Varying an antibody Fv against the repressor YtrA

Target, the HTH-type transcriptional repressor YtrA from Vibrionaceae: MKIVIDPQDPSPKFKQLMTQIQRKIVAGTLIPGEKLTSVRKLAVELNINPMTISRCYQSMEEDGWLERKRGVGMIVARQGLQGRMENRFEFIEPRLKALIDDAREVGYSKSEVMALVMQYWED

Starting Fv: VH: QVQLVQSGAEVKKPGASVKVSCKASGYNFLASIINWMRQAPGQGLEWMGWILVADEETKYADKFQGRVTFTLDTSISTAYMELSRLRSDDTAVYYCARQTLKAQQLDYWGQGTLVTVSS VL: DVVMTQSPLSLPVTLGQPASISCRSSQSVLNGKRKNFLHWYLQKPGQSPQLLIYKASNRASGVPDRFSGSGSGTDFTLKISRVEAEDVGVYYCMQNPDVPTTFGQGTKLEIK

Modelled complex:
């Protein structure tokens, strides 16, 4: 599992970790039932406090992204199709709102944003 | 105000097909999923499947696989359900219901379409 | 398939009295520790089903506060604190985290 923590990013390490794992699950590069890197191993790999990783994994378990499997560790949660669709929406909604807010602040019209979406979707 | 309006009652003979329409208004149709259910007289509700409006991806209950087809006309915000090779036990009220990309519960339902299959 | 079992199937109630309907699922409808994908619908005579409660305990818009839902995992309850004449109809529980979506058999609430 490749994770990159950017110390120059103003986002907390907890949030950077959570967002990247969520993106991998939504994209399908982490599949349901797949085991995540252990807290200890990942802390060594990223050179960050294991408590940050432990809290991230626990928060993601509580929100239904991960589940704990006895004898295995933390795995990508098995969810019904509708549960996965809800998680996907929760992932994208705040990013979409932020994009729209920024675009309006710098003077883009709705039509201009829609045209750019169509253009970049094909890339 | 969200509304789903279905086509009128149908009487069919065994072996025929029926196509029920469901016209949506009052919300962003493209950002939704249309579910189809049916209810035989005096019976409970049965899920038939769904269609994701944005890309027309469908999911059919196994019981109806091969006999049911969901389609759309997004220019008029309308979903369709077609059931083929009708039998007398297909006599039921057929419902469409809205699911959104945000929330999975079926919050608005059409008024229902009675389909009667008799010789 | 997830089997949804309602109890009772017939529920005669005196006006103004409380009512309680049980729904049990054959497997957990809980996704994570906080989301129960269990929903309650009322079908009044001659009408389409209408959403009452979603995700076990949340009242839909316009639903009176005499309706409440509770439970988690496999065992769920819908309660009506004081039954009114307009509450007559058939109540269904529904699960949808898993495909196929499935409904309970229905509970017919009638006024004695």
């Amino acid at each position: 599992m490749k994770i990159v923590i950017d110390p120059q990013d103003p986002s907390p390490k907890f949030k950077q970790l959570m967002t990247q794992i969520q993106r991998k699950i939504v994209a399908g590069t982490l599949i349901p039932g797949e085991k995540l890197t252990s807290v200890r191993k990942l802390a060594v790999e990223l050179n960050i406090n294991p408590m940050t990783i432990s809290r991230c994994y626990q928060s993601m378990e509580e929100d239904g992204w991960l589940e704990r499997k006895r004898g295995v560790g933390m795995i990508v949660a098995r969810q019904g199709l509708q549960g996965r669709m809800e998680n996907r929406f929760e992932f994208i909604e705040p990013r979409l709102k932020a994009l729209i807010d920024d675009a309006r602040e710098v003077g883009y019209s709705k039509s201009e944003v829609m045209a750019l979406v169509m253009q970049y979707w094909e890339d | 105000q969200v509304q789903l309006v279905q086509s009128g009652a149908e009487v069919k003979k065994p072996g025929a097909s029926v196509k029920v329409s469901c016209k949506a208004s009052g919300y962003n149709f493209l950002a939704s999923i249309i579910n189809w259910m049916r209810q035989a007289p005096g019976q409970g509700l049965e899920w038939m499947g769904w269609i994701l409006v944005a890309d027309e991806e469908t999911k059919y209950a196994d019981k109806f696989q091969g006999r049911v087809t969901f389609t759309l006309d997004t220019s008029i915000s309308t979903a369709y359900m077609e059931l083929s090779r009708l039998r007398s036990d297909d006599t039921a009220v057929y419902y469409c219901a809205r699911q959104t990309l945000k929330a999975q519960q079926l919050d608005y339902w059409g008024q229902g379409t009675l389909v009667t299959v008799s010789s | 398939d997830v089997v949804m079992t309602q109890s009772p199937l017939s529920l005669p109630v005196t006006l103004g009295q409380p009512a309680s309907i049980s729904c049990r699922s054959s497997q957990s409808v809980l996704n994570g520790k906080r989301k129960n994908f269990l929903h309650w619908y009322l079908q009044k005579p001659g009408q389409s089903p209408q959403l009452l409660i979603y995700k076990a305990s949340n009242r839909a818009s316009g639903v009176p506060d005499r309706f409440s839902g509770s439970g988690s995992g496999t065992d769920f309850t819908l309660k009506i604190s004081r039954v009114e004449a307009e509450d007559v109809g058939v109540y269904y529980c529904m699960q949808n985290p898993d495909v196929p979506t499935t409904f309970g058999q229905g509970t017919k609430l009638e006024i004695k």

The site is a largely helical, acidic patch spanning D63 to W65 and R78 to E93. Antibody residues are marked HC (heavy chain) or LC (light chain), unmarked residues are the target's, and numbering is sequential along each chain. Initially, HC W50 rests on L81, HC Q99 hydrogen-bonds to Q82, and HC L101 lies against F89, while HC K102, LC R34, LC K35 and LC K55 pair with carboxylates. All structures and outcomes here are predictions, with no affinity measurements behind them. Each design is built from, and compared with, the best so far: the incumbent.

The first design makes HC Q104->L in CDR-H3, where glutamine touches Q82 and E86. Predicted affinity rises, and this becomes the incumbent. Leucine stays against Q82, and HC W50 gains a hydrogen bond to that residue. The glutamine amide has no hydrogen-bond partner on the target, so leucine may be cheaper to bury.

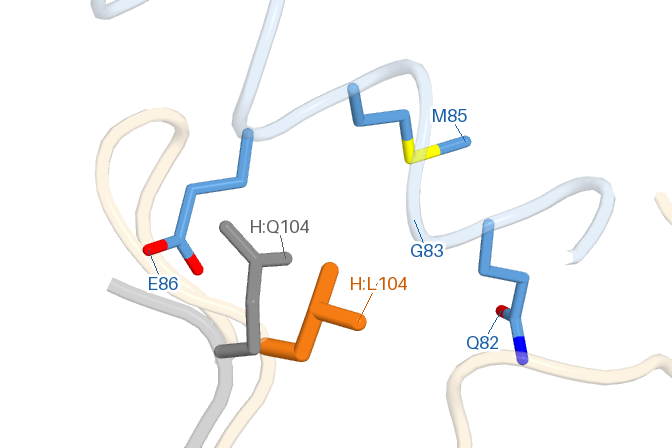
HC Q104->L, with the old side chain gray, the new one orange, and target residues including Q82 and E86 blue. The close-ups each come from a single predicted structure, whose polar contacts are dashed; the text counts only contacts that most of the models share.

Next comes LC P97->F in CDR-L3, where proline makes backbone hydrogen bonds with L81 and Q82. The modelled interface improves, so the change stays. Phenylalanine preserves those bonds and lies across R78, Q79 and G80, while CDR-L1 gains hydrogen bonds to the same loop. The broad ring probably covers surface that proline cannot reach.

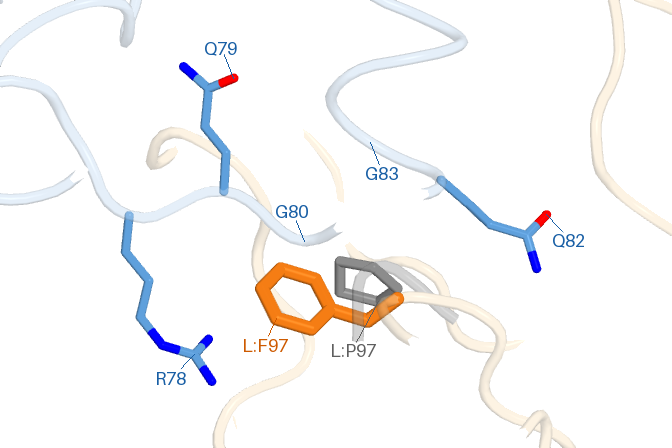
LC P97->F beside R78, Q79 and G80.

LC G32->A alters a CDR-L1 glycine whose backbone bonds to that of R78. The change is predicted to be harmful and is dropped. Alanine touches A77 instead, and LC N31 loses its bond to G80, suggesting that even a methyl group shifts this version of the loop.

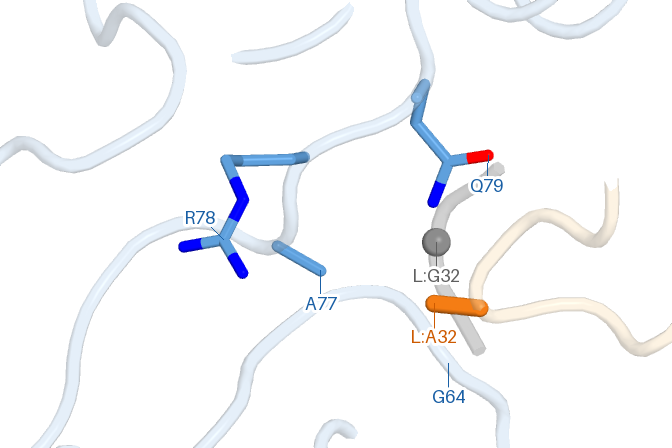
LC G32->A near A77 and R78.

LC D98->F replaces a CDR-L3 aspartate that only grazes L81. Predicted affinity falls sharply, and the incumbent stands. The ring finds no stable partner, and CDR-L1 loses hydrogen bonds to R78 and G80. Bulk here may disturb the neighbouring loop.

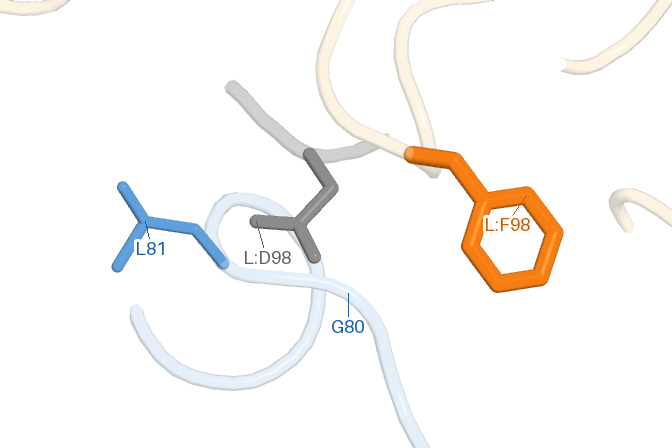
LC D98->F near G80 and L81.

LC G32->P returns to the glycine bonded to R78. The modelled interaction gets weaker, so glycine stays. Proline touches G64, W65, Q79 and N87, but the R78 bond disappears. Its rigid backbone and missing amide hydrogen may cost more than the added contact repays.

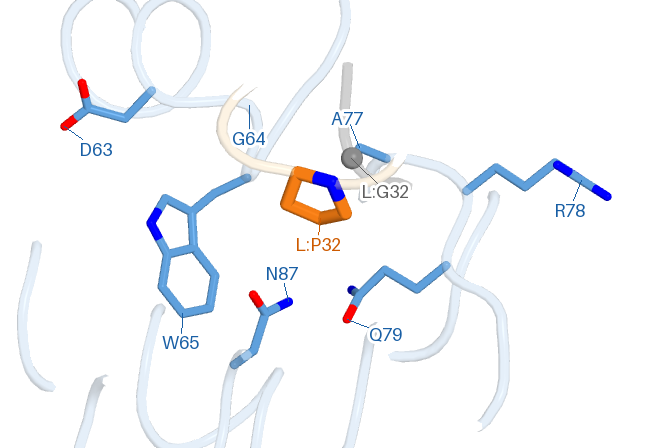
LC G32->P among G64, W65, R78, Q79 and N87.

LC S28->Q + LC G32->N + LC K55->N replaces two residues with backbone bonds to R78 and a CDR-L2 lysine paired with E86. The modelled interface deteriorates badly, and the set is discarded. LC N32 reaches G64 and N87, but LC Q28 only brushes R78 and the salt bridge is gone. Losing anchors at both R78 and E86 could explain this, though no single change can be blamed.

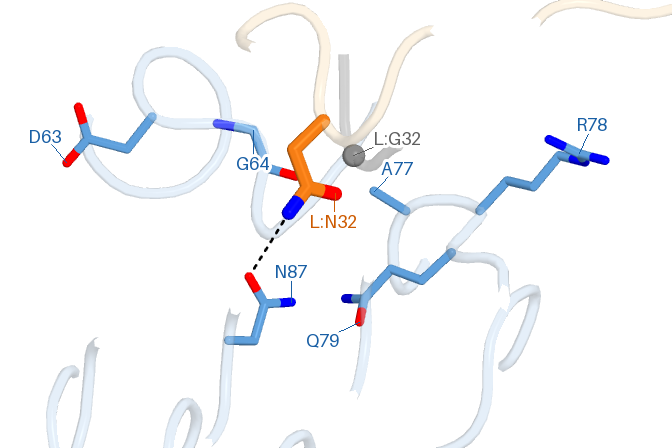
LC G32->N with G64, R78 and N87.

LC G32->K puts a long, charged side chain on the glycine that bonds to R78. Predicted affinity falls steeply, leaving the incumbent in place. The complex cannot be modelled reliably, so contacts offer no explanation.

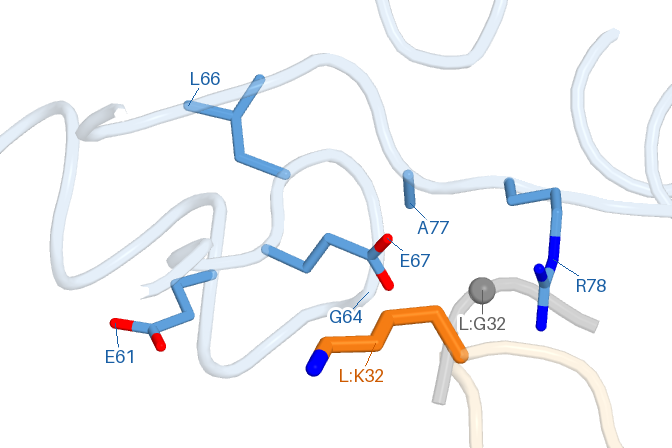
LC G32->K with E61, E67 and R78.

In HC L104->F + LC K33->L + LC F37->N, the outgoing leucine touches Q82 and E86, the lysine E67, and the phenylalanine Q82, G83 and E86. The combination is predicted to be very harmful and is set aside. No trustworthy binding geometry emerges, leaving the cause unresolved.

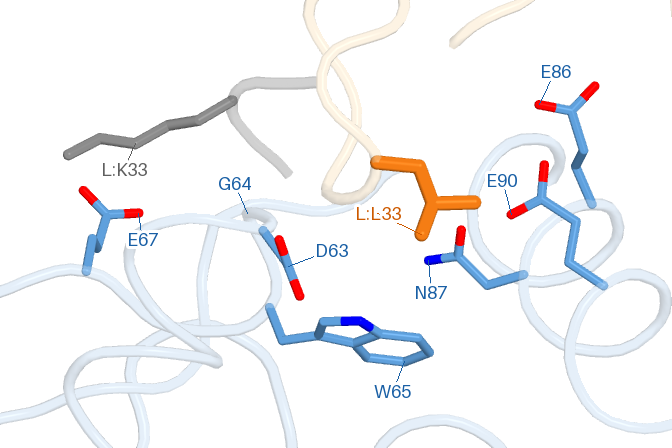
LC K33->L laid onto the incumbent's pose, near W65, E67 and E90.

HC A103->S + HC L104->S changes an alanine with no lasting target contact and the leucine against Q82 and E86. The modelled interaction gets stronger, giving a new incumbent. HC S104 still touches Q82 and hydrogen-bonds to E86 through both backbone and side chain, while HC S103 only skims E86. A small hydroxyl probably suits this carboxylate better than a hydrocarbon does, although the two changes are not tested separately.

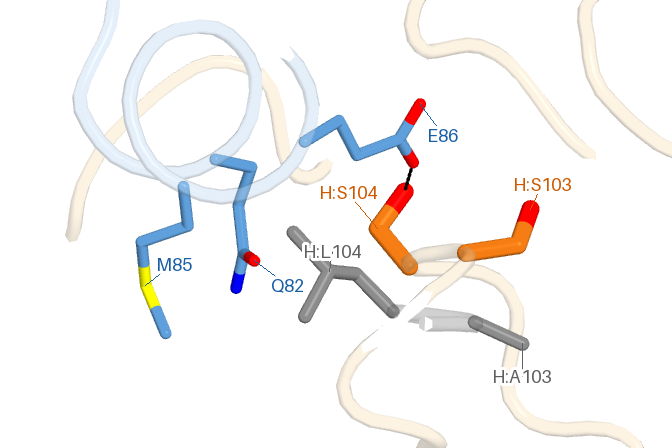
HC A103->S + HC L104->S beside Q82, M85 and E86.

Now consider HC S103->N + LC N31->G + LC G32->S + LC V99->S. Beforehand, LC N31 bonds to Q79 and G80 and touches G83, LC G32 bonds to R78, and HC S103 and LC V99 graze E86 and L81 respectively. Predicted affinity rises, and all four changes carry forward. LC S32 meets W65 and hydrogen-bonds to Q79 and N87, while the other new residues make little or no contact. LC K33 gains a backbone bond with D63 and a salt bridge with E90. Removing the LC N31 side chain may let CDR-L1 settle more comfortably into this arrangement.

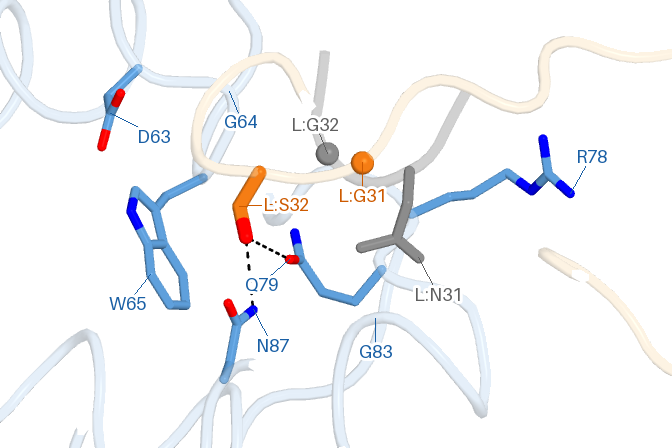
LC N31->G + LC G32->S among D63, W65, Q79 and N87.

LC S32->A removes the hydroxyl from the serine that touches W65 and bonds to Q79 and N87. The change is predicted to be harmless but brings no gain, so the incumbent remains. Alanine keeps the W65 contact, and LC K35 picks up a bond to N87. The serine's bonds apparently add little, perhaps because they merely replace bonds to water.

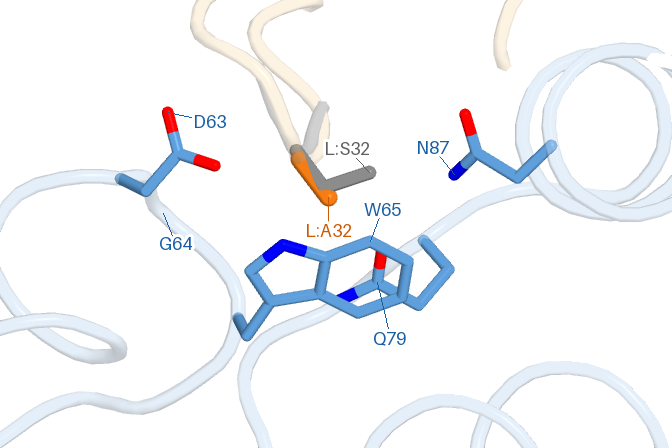
LC S32->A beside W65, Q79 and N87.

LC G31->I enlarges a glycine in faint contact with G64 and R78. The modelled interaction gets much weaker, and the change is rejected. Isoleucine touches G64, Q79 and G83, but LC S32 loses its hold on W65, Q79 and N87. The branched side chain seems to push its neighbour out of place.

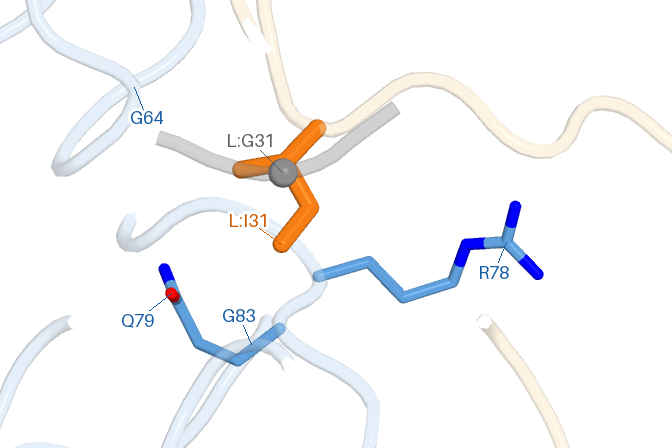
LC G31->I among G64, Q79 and G83.

LC K35->N + LC F97->T replaces the lysine bridging E86 and E90 and the ring covering R78 to G80. Predicted affinity falls a long way, so neither is kept. Asparagine scarcely reaches E86, and threonine makes only backbone bonds, to L81 and Q82. Lost charge pairing and lost ring packing plausibly both contribute.

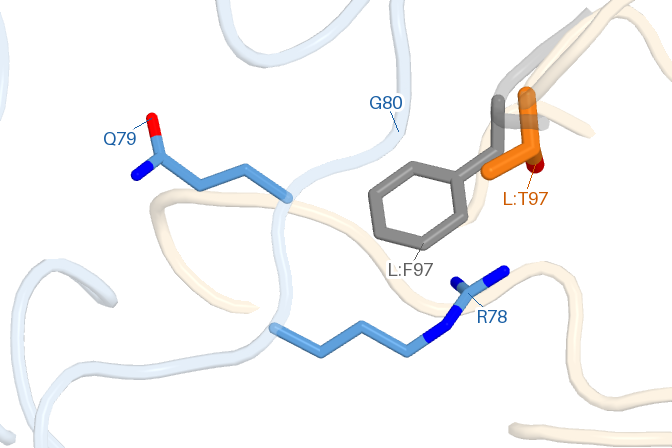
LC F97->T beside R78, Q79 and G80.

HC N103->S + LC G31->A + LC S32->A alters an asparagine grazing E86, a glycine grazing G64 and R78, and the serine engaging W65, Q79 and N87. The modelled interface improves, making this the incumbent. LC A31 rests on Q79, LC A32 touches W65 and bonds to Q79 through its backbone, and HC S103 remains peripheral. Since LC S32->A alone is neutral, a snug methyl at LC 31 is a plausible, unisolated source of the gain.

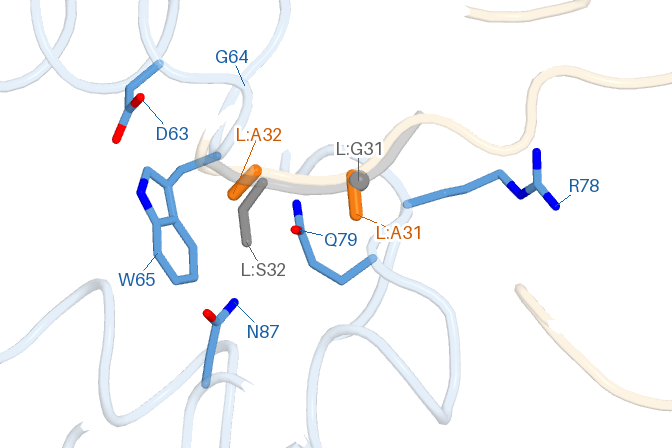
LC G31->A + LC S32->A near W65 and Q79.

HC Q99->N + LC K33->Y + LC F97->Q + LC D98->S spans three loops. The outgoing glutamine bonds to Q82, the lysine engages D63, W65, N87 and E90, the phenylalanine covers R78 to G80, and the aspartate touches G80 and bonds to the L81 backbone. The modelled interface deteriorates severely, and the incumbent holds. HC N99 still bonds to Q82, but LC Y33 keeps only W65 and N87. LC Q97 trades its predecessor's contacts for bonds to the R78 and G80 backbones, and LC S98 disengages. The new bonds probably cannot repay the lost salt bridge and packing.

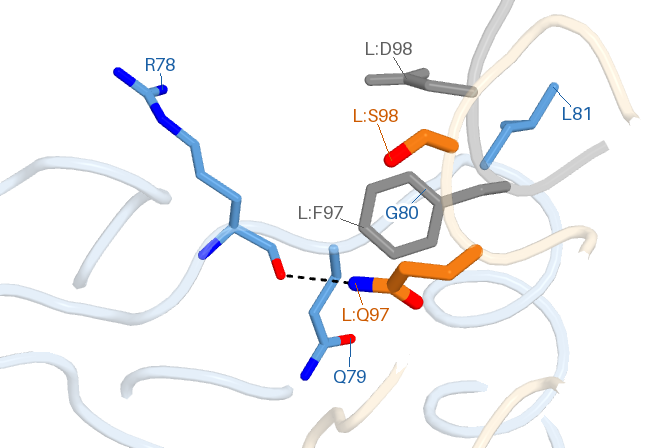
LC F97->Q + LC D98->S along R78 to L81.

The best design overall carries HC A103->S + HC Q104->S + LC N31->A + LC G32->A + LC P97->F + LC V99->S, and its predicted binding is far better than that of the start.

Its sequence: VH: QVQLVQSGAEVKKPGASVKVSCKASGYNFLASIINWMRQAPGQGLEWMGWILVADEETKYADKFQGRVTFTLDTSISTAYMELSRLRSDDTAVYYCARQTLKSSQLDYWGQGTLVTVSS VL: DVVMTQSPLSLPVTLGQPASISCRSSQSVLAAKRKNFLHWYLQKPGQSPQLLIYKASNRASGVPDRFSGSGSGTDFTLKISRVEAEDVGVYYCMQNFDSPTTFGQGTKLEIK

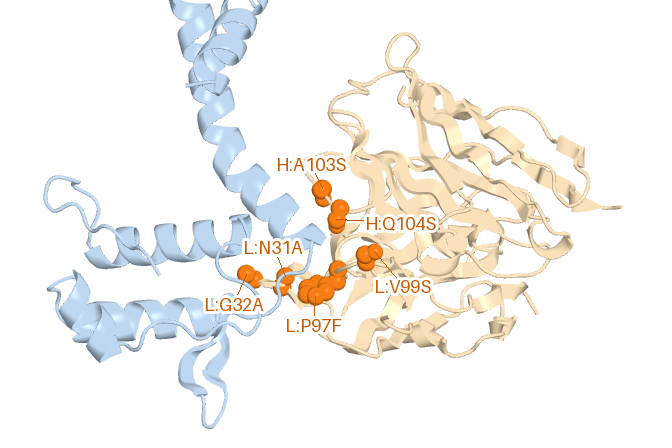
The final complex, with YtrA pale blue, the Fv pale orange, and side chains that differ from the start as orange spheres.

Against YtrA, the predictions favor lysines facing the acidic helix: LC K33, LC K35 and LC K55 at E86 and E90, and HC K102 at E93. They favor an aromatic ring at LC 97 over R78 to G80, alongside the retained packing of HC W50 on L81, HC L101 on F89 and LC F37 on Q82 to E86. Polar partners complete the interface, with HC Q99 at Q82, a serine at HC 104 for E86, and LC D98 at the L81 backbone.

LC 31 and LC 32 fare best when small and chosen together, since alanine at LC 32 is unfavourable in a design with LC N31 yet fits beside glycine or alanine. The models argue against bulk at these positions or at LC 98, and against combinations that give up the salt bridges to E86 and E90 or the ring at LC 97.